Engineer: The target is an anti-sigma factor from an unclassified Streptomyces, possibly one domain of it: MDVLGGLTAAPPKTVIHVEDVEPHEVAPGILRRKLPVTAYARGWLIGFAAGTEWPETDEHPTEERYFVISGEVIDGGERHGPESHVVFAPGSEHRPRTETGARMPGISMLSA

The starting nanobody, numbered sequentially, is: EVQLVESGGGLVQAGGSLRLSCAASGFTSDILITTWYRQAPGKEREWVAAILDNGATFYADSVKGRFTISRDNSKNTVYLQMNSLKPEDTAVYYCNVVSDGRFSSVNIYWGQGTQVTVSS

Structure prediction before any mutation:
């Protein structure tokens, strides 16, 4: 999405420390922190407990990206360890799991 | 079931005003952004204005100073006040809502559109 026009309500910079953000359990073993939202994207941090799988297939109506900062994510039959940057195009889907647990910050675009 | 209903379109002379409404119902997760788009015949759909859940507003340069987006949380409705309308504003206007998905994804909803016609 290309947001043009006035920026009177948008600050030039927003900083949060993730430890100040309360995690919420969105499924057994999956904790999500909601990070700042802009007109373009929303941020998140997933804490993915060891031995956990998404309970269902998750569809991506927009581009989604995540970075693995610790642990390993098994996604589409491939293992993504630390420093992996994973990009999903609009219309993709996945059902990730982990044996080790994982900590994965990411962003989801607000338009296709 | 989630529903978005646009209303308030119509025929108006140049220089006139219209107020569009986007009424949202059936949402069980947080709405992140509501955006008005428009599409004129033979043209690509274009972004017009947006309002974030925190109230921040954004406008395309072509409408800045003429259009105002606002929200009434008690009615779960977003408005687009369109003043000083020009023939170039003629289009079908669409309401777009993006809400939280269950995990990391989002859900995207579109209204059916409402026609705005500005005659010279």
């Amino acid at each position: 999405m290309d947001v043009l026009g006035g920026l009177t309500a948008a600050p030039p910079k927003t900083v949060i420390h993730v430890e100040d953000v309360e995690p919420h359990e969105v499924a057994p073993g999956i904790l999500r922190r909601k990070l700042p939202v802009t007109a373009y994207a929303r941020g998140w941090l997933i804490g993915f407990a060891a031995g956990t799988e998404w309970p269902e297939t998750d569809e991506h109506p927009t581009e989604e990206r995540y970075f693995v900062i610790s642990g390993e994510v098994i996604d589409g039959g491939e293992r993504h360890g630390p420093e992996s940057h994973v990009v999903f195009a609009p219309g993709s889907e996945h059902r990730p799991r982990t044996e080790t647990g994982a900590r994965m910050p990411g962003i989801s675009m607000l338009s296709a | 079931e989630v529903q978005l209903v646009e209303s308030g379109g119509g025929l108006v002379q140049a220089g006139g005003s219209l107020r569009l409404s986007c009424a949202a119902s059936g949402f069980t997760s947080d709405i992140l952004i509501t955006t008005w788009y428009r599409q004129a015949p033979g043209k690509e759909r274009e972004w017009v204005a947006a309002i974030l859940d925190n109230g921040a507003t954004f406008y395309a340069d072509s409408v800045k100073g003429r259009f105002t987006i606002s929200r009434d949380n008690s009615k779960n409705t977003v408005y687009l006040q369109m003043n000083s309308l020009k023939p170039e504003d003629t289009a079908v206007y669409y309401c777009n809502v993006v809400s939280d998905g269950r995990f990391s994804s989002v859900n995207i909803y579109w209204g059916q559109g409402t026609q705005v016609t500005v005659s010279s």

Analyst: All structures and binding outcomes here are computed predictions, not experimental findings.

Engineer: True or false: changing the binder's phenylalanine 58 to tryptophan, in CDR2, costs binding.

Analyst: False; predicted binding is retained. Phe58 touches the target's Leu7, Ala10 and Ala39, while the larger ring keeps only Leu7. The starting design remains the incumbent.

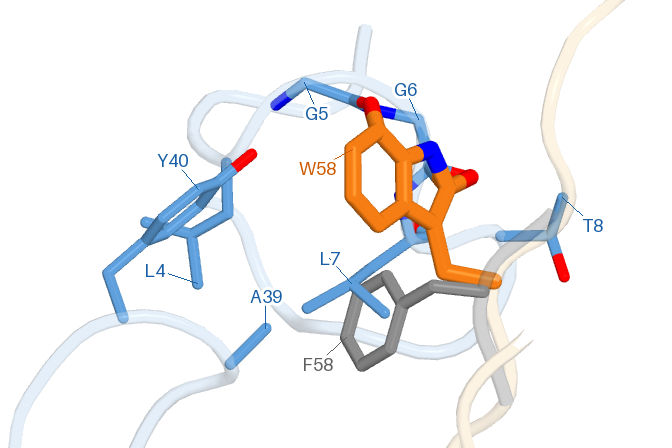
Phenylalanine 58 to tryptophan near Leu7 and Ala39, with the old side chain gray, the new one orange and target residues blue. Only one of the repeated predictions is pictured each time, with dashes for its possible hydrogen bonds; the text follows the consensus of the predictions, so the two can differ.

Engineer: Is phenylalanine 58 to glutamine, with serine 104 to threonine in CDR3, harmful or helpful?

Analyst: Helpful in the model, and this mutant becomes the incumbent. Gln58 touches only the target's Ala10. Thr104 keeps serine's hydrogen bonds to Arg42, Ser108 and Glu64 and its contact with Trp44, and now reaches Ile46. Its extra methyl may fill a gap, though either edit could be responsible.

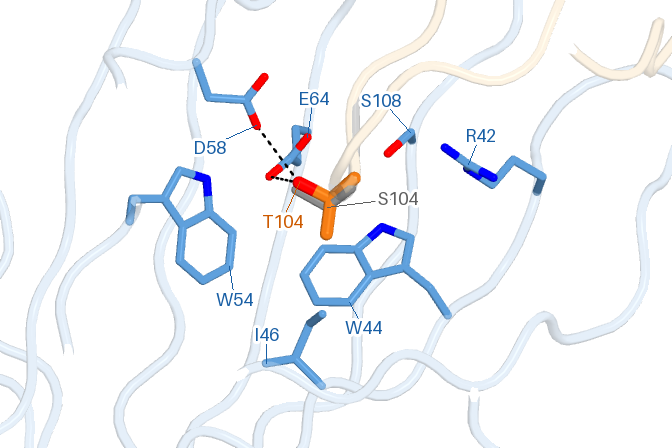
Serine 104 to threonine among the target's Trp44, Ile46 and Glu64.

Engineer: With aspartate 100 to leucine and threonine 104 to leucine, would the binder hold on more firmly?

Analyst: No, far less firmly by prediction, with no reliable pose. The incumbent's Asp100, in CDR3, forms salt bridges with the target's Arg32, Lys34 and Arg42. Leucine can replace neither that charge nor Thr104's hydroxyl, so either loss might matter.

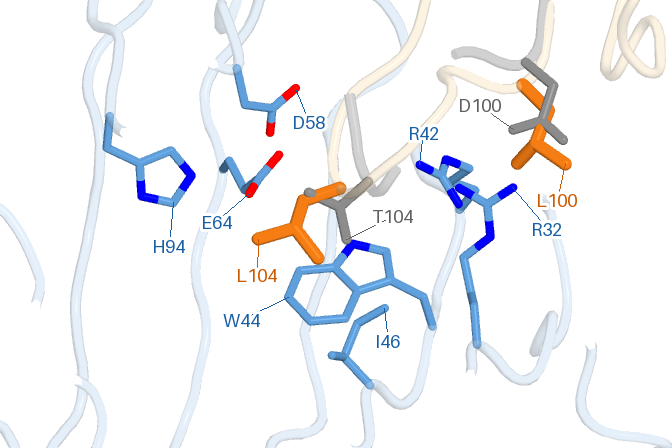
Aspartate 100 to leucine and threonine 104 to leucine near the target's Arg32, Arg42 and Glu64.

Engineer: True or false: glutamine 58 to tyrosine, with phenylalanine 103 to glycine, costs binding.

Analyst: True, predicted binding falls sharply. Tyr58 adds contact with the target's Ala39, but Gly103 gives up the ring's packing against Trp54, Pro55, Glu56 and Asp58. The binder's Ser105 also loses its hydrogen bonds to Asp58 and Glu59. An emptier, more flexible CDR3 is a plausible cause.

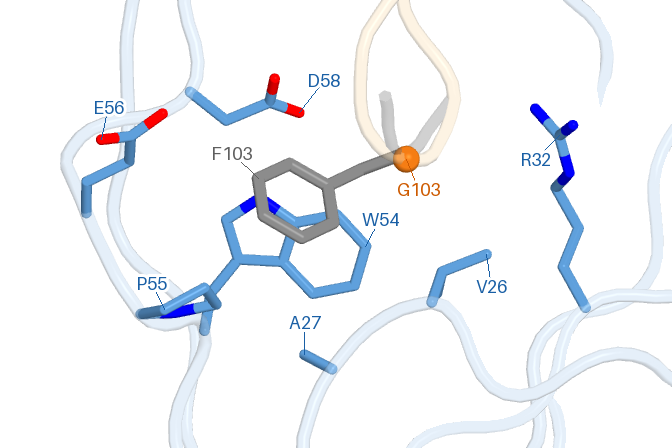
Phenylalanine 103 to glycine beside the target's Trp54, Pro55 and Glu56.

Engineer: Is aspartate 30 to glutamate in CDR1, with alanine 56 to tyrosine in CDR2, harmful or helpful?

Analyst: Neither; the prediction is roughly neutral. Glu30 preserves the salt bridge to the target's Lys34. Tyr56 lies along Thr8 through Pro11, where alanine made only glancing contact, while the binder's Leu32 loses Val37. The incumbent stays.

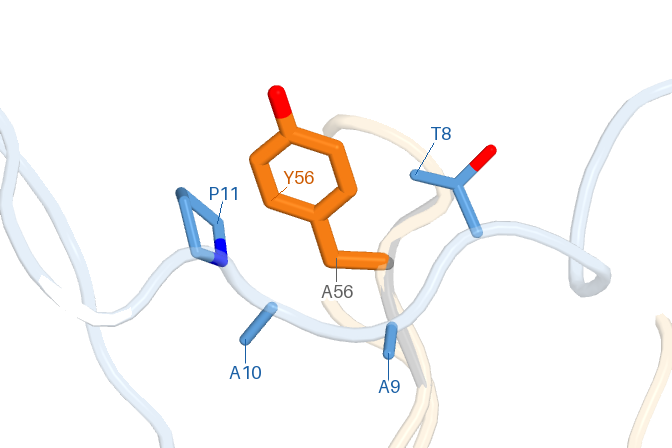
Alanine 56 to tyrosine along the target's Thr8 through Pro11.

Engineer: Would threonine 57 to tyrosine, in CDR2, give a firmer hold?

Analyst: No, the modelled hold is about the same, so it isn't kept. Thr57 hydrogen-bonds to the backbone of the target's Thr8. Tyr57 rests against Leu7, Thr8 and Ala9 and pairs its backbone with Thr8 and Ala10, but more contact brings no clear gain.

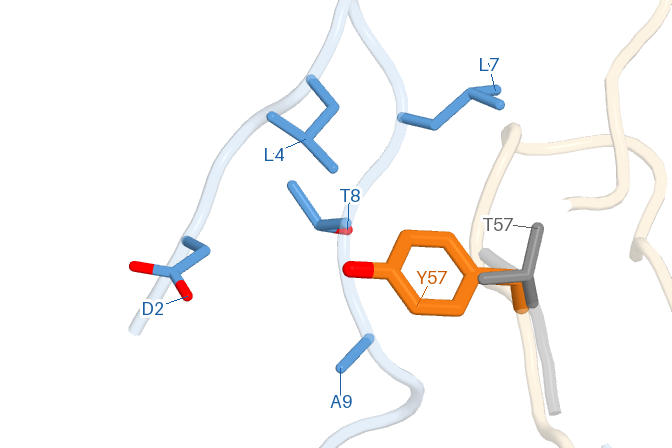
Threonine 57 to tyrosine beside the target's Leu7, Thr8 and Ala9.

Engineer: True or false: leucine 32 to alanine, with phenylalanine 103 to arginine, costs binding.

Analyst: True; the predicted loss is large, and the pose becomes uncertain. Alanine shortens a CDR1 side chain that leaned on the target's Val37 and Arg42. Arginine brings positive charge near the target's Trp54 and Arg32. Either could be disruptive.

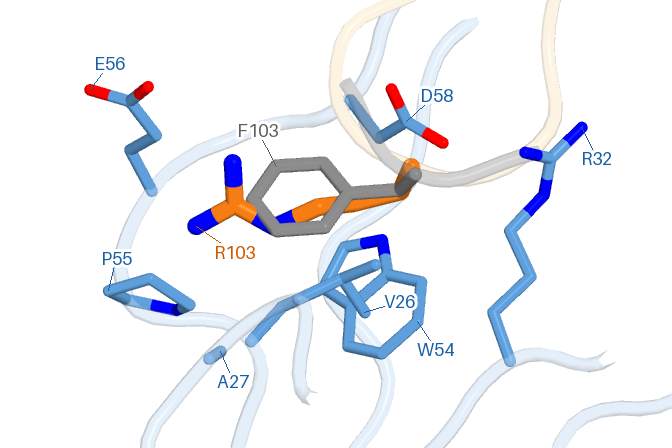
Phenylalanine 103 to arginine near the target's Arg32, Trp54 and Glu56.

Engineer: Is isoleucine 33 to leucine, in CDR1, harmful or helpful?

Analyst: Neither, by prediction. Both isomers nestle against the target's Ala39 and Leu110, suggesting that branching matters little here. Ile33 stays.

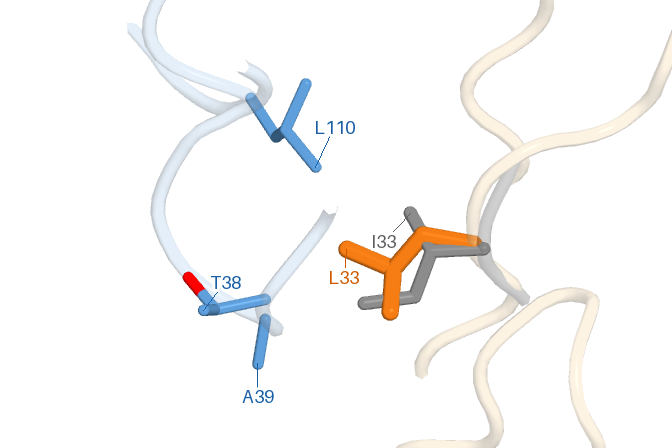
Isoleucine 33 to leucine beside the target's Ala39 and Leu110.

Engineer: With phenylalanine 103 to valine, would the binder hold on more firmly?

Analyst: Yes, more firmly in the model, making this the incumbent. Valine keeps the backbone hydrogen bond to the target's Arg32 and the packing on Trp54 and Pro55, trading Glu56 and Asp58 for Val26. The binder's Arg102 gains Pro55 but loses its Glu56 salt bridge. A compact hydrophobic group may fit best, offering packing that glycine lacks without arginine's charge.

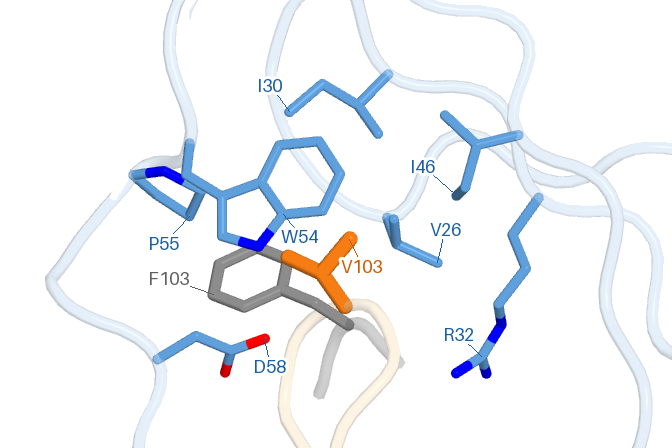
Phenylalanine 103 to valine among the target's Val26, Trp54 and Pro55.

Engineer: True or false: tyrosine 59 to methionine, with threonine 104 to tyrosine, costs binding.

Analyst: True, the computed loss is large. In CDR2, Tyr59 only grazed the target's Gly6, and methionine makes no lasting contact. Tyr104 reaches Trp54 and His94 but loses Ile46 and the hydrogen bonds to Asp58 and Glu64. The ring may be too bulky, though it isn't tested alone.

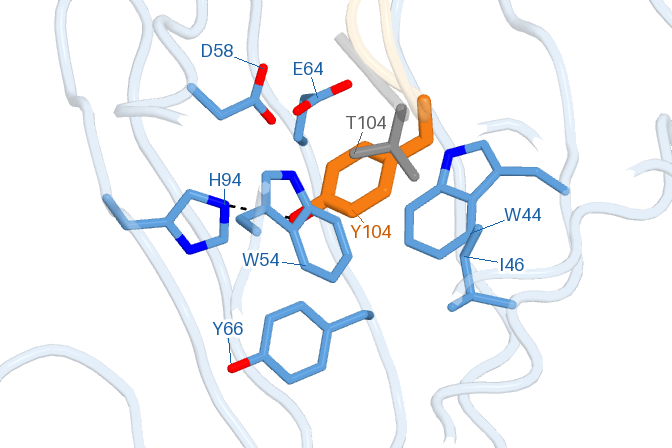
Threonine 104 to tyrosine among the target's Trp44, Glu64 and His94.

Engineer: Is glycine 55 to threonine, with threonine 57 to tyrosine, harmful or helpful?

Analyst: Helpful by prediction, and both edits enter the incumbent. Gly55 had no stable contact, whereas Thr55 pairs its backbone with the target's Thr8. Tyr57 again lies along Leu7 through Ala9, and the binder's framework Arg71 gains Leu7. Tyr57 alone was neutral in an earlier design, so the pair may cooperate, but Thr55's share isn't isolated.

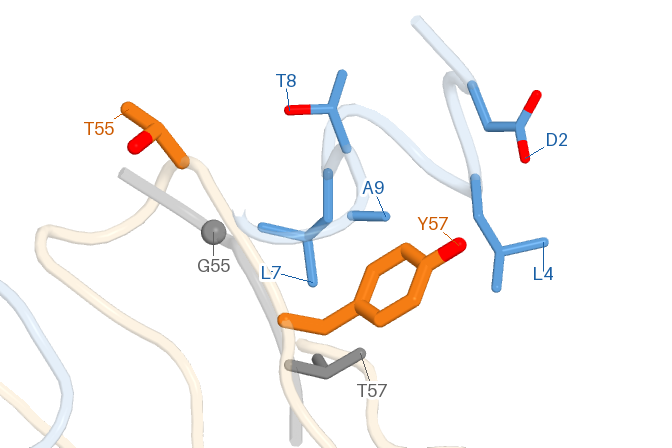
Glycine 55 to threonine and threonine 57 to tyrosine along the target's Leu7, Thr8 and Ala9.

Engineer: Would leucine 32 to methionine, with threonine 55 to isoleucine, give a firmer hold?

Analyst: No, the predicted hold is weaker. Met32 still touches the target's Arg42, and Ile55 still pairs with Thr8. The binder's Arg71 loses Leu7, but the contacts don't show which edit is responsible.

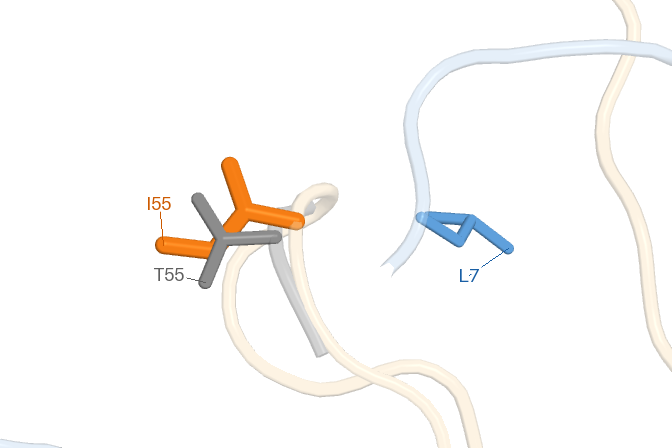
Threonine 55 to isoleucine near the target's Leu7.

Engineer: True or false: isoleucine 33 to valine costs binding.

Analyst: False; modelled binding is retained. The shorter side chain keeps the target's Leu110 and loses Ala39, which the binder's Trp47 picks up, perhaps compensating. The incumbent stays.

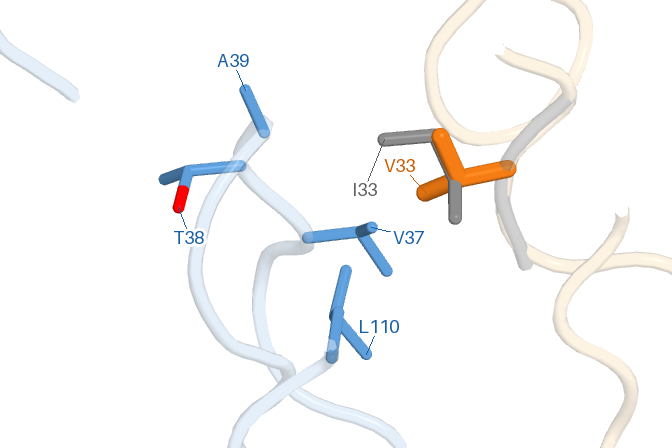
Isoleucine 33 to valine near the target's Ala39 and Leu110.

Engineer: Is tyrosine 57 to leucine, with serine 105 to tryptophan, harmful or helpful?

Analyst: Very harmful in the prediction. Leu57 loses tyrosine's grip on the target's Leu7 through Ala10. Trp105 keeps the backbone hydrogen bond to Arg42, but replaces serine's hydrogen bond to Asp58 with packing against Glu56 and Asp58. Both CDR2 and CDR3 change, so the cause is unresolved.

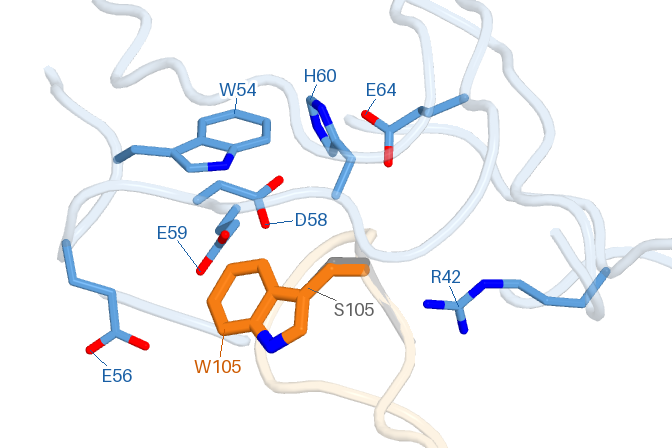
Serine 105 to tryptophan near the target's Arg42, Glu56 and Asp58.

Engineer: Would serine 105 to glycine give a firmer hold?

Analyst: No, a far weaker one by prediction. The hydrogen bonds to the target's Arg42 and Asp58 give way to backbone bonds with Glu64 and Ser108, and several CDR2 contacts disappear. Serine's hydroxyl, missing from both glycine and tryptophan, probably helps position CDR3.

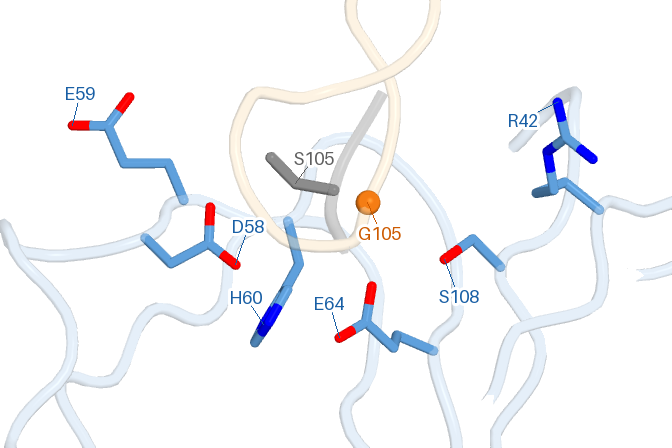
Serine 105 to glycine among the target's Arg42, Asp58, Glu64 and Ser108.

Engineer: True or false: aspartate 30 to glutamine costs binding.

Analyst: False; predicted binding is about the same. A hydrogen bond replaces the salt bridge to the target's Lys34, so charge seems dispensable here. Asp30 stays.

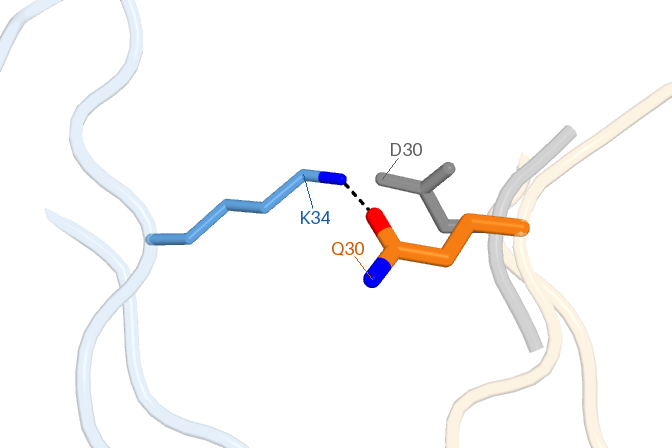
Aspartate 30 to glutamine beside the target's Lys34.

Engineer: Which design is best overall?

Analyst: The incumbent carrying Thr55, Tyr57, Gln58, Val103 and Thr104. It is predicted to bind far better than the start, with a confidently modelled interface: EVQLVESGGGLVQAGGSLRLSCAASGFTSDILITTWYRQAPGKEREWVAAILDNTAYQYADSVKGRFTISRDNSKNTVYLQMNSLKPEDTAVYYCNVVSDGRVTSVNIYWGQGTQVTVSS

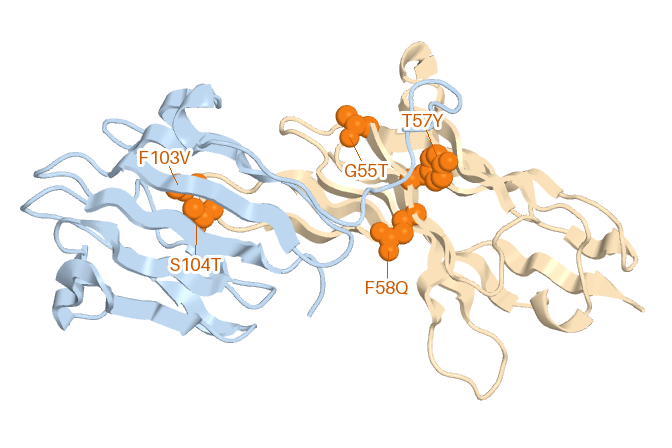
The final complex, with the target pale blue, the binder pale orange and side chains that differ from the start as orange spheres.

Engineer: What does this target want from a binder?

Analyst: The predictions favor a closely fitted CDR3. That means acidic Asp100 facing the target's Arg32, Lys34 and Arg42, compact hydrophobic Val103 against Trp54 and Pro55, and small hydroxyl side chains at 104 and 105 toward Glu64 and Asp58. Single edits support Val103 and Ser105, while the case for Asp100 and Thr104 rests on contacts and paired edits.

In CDR2, they favor Thr55 with Tyr57, pairing backbones with the target's Thr8 and Ala10. In CDR1, Leu32 is best kept, while position 30 accepts acidic or amide groups and position 33 accepts several aliphatic ones. They disfavor glycine at 105 and, less certainly, glycine or arginine at 103, removing Asp100's charge, and bulk at 104 or 105.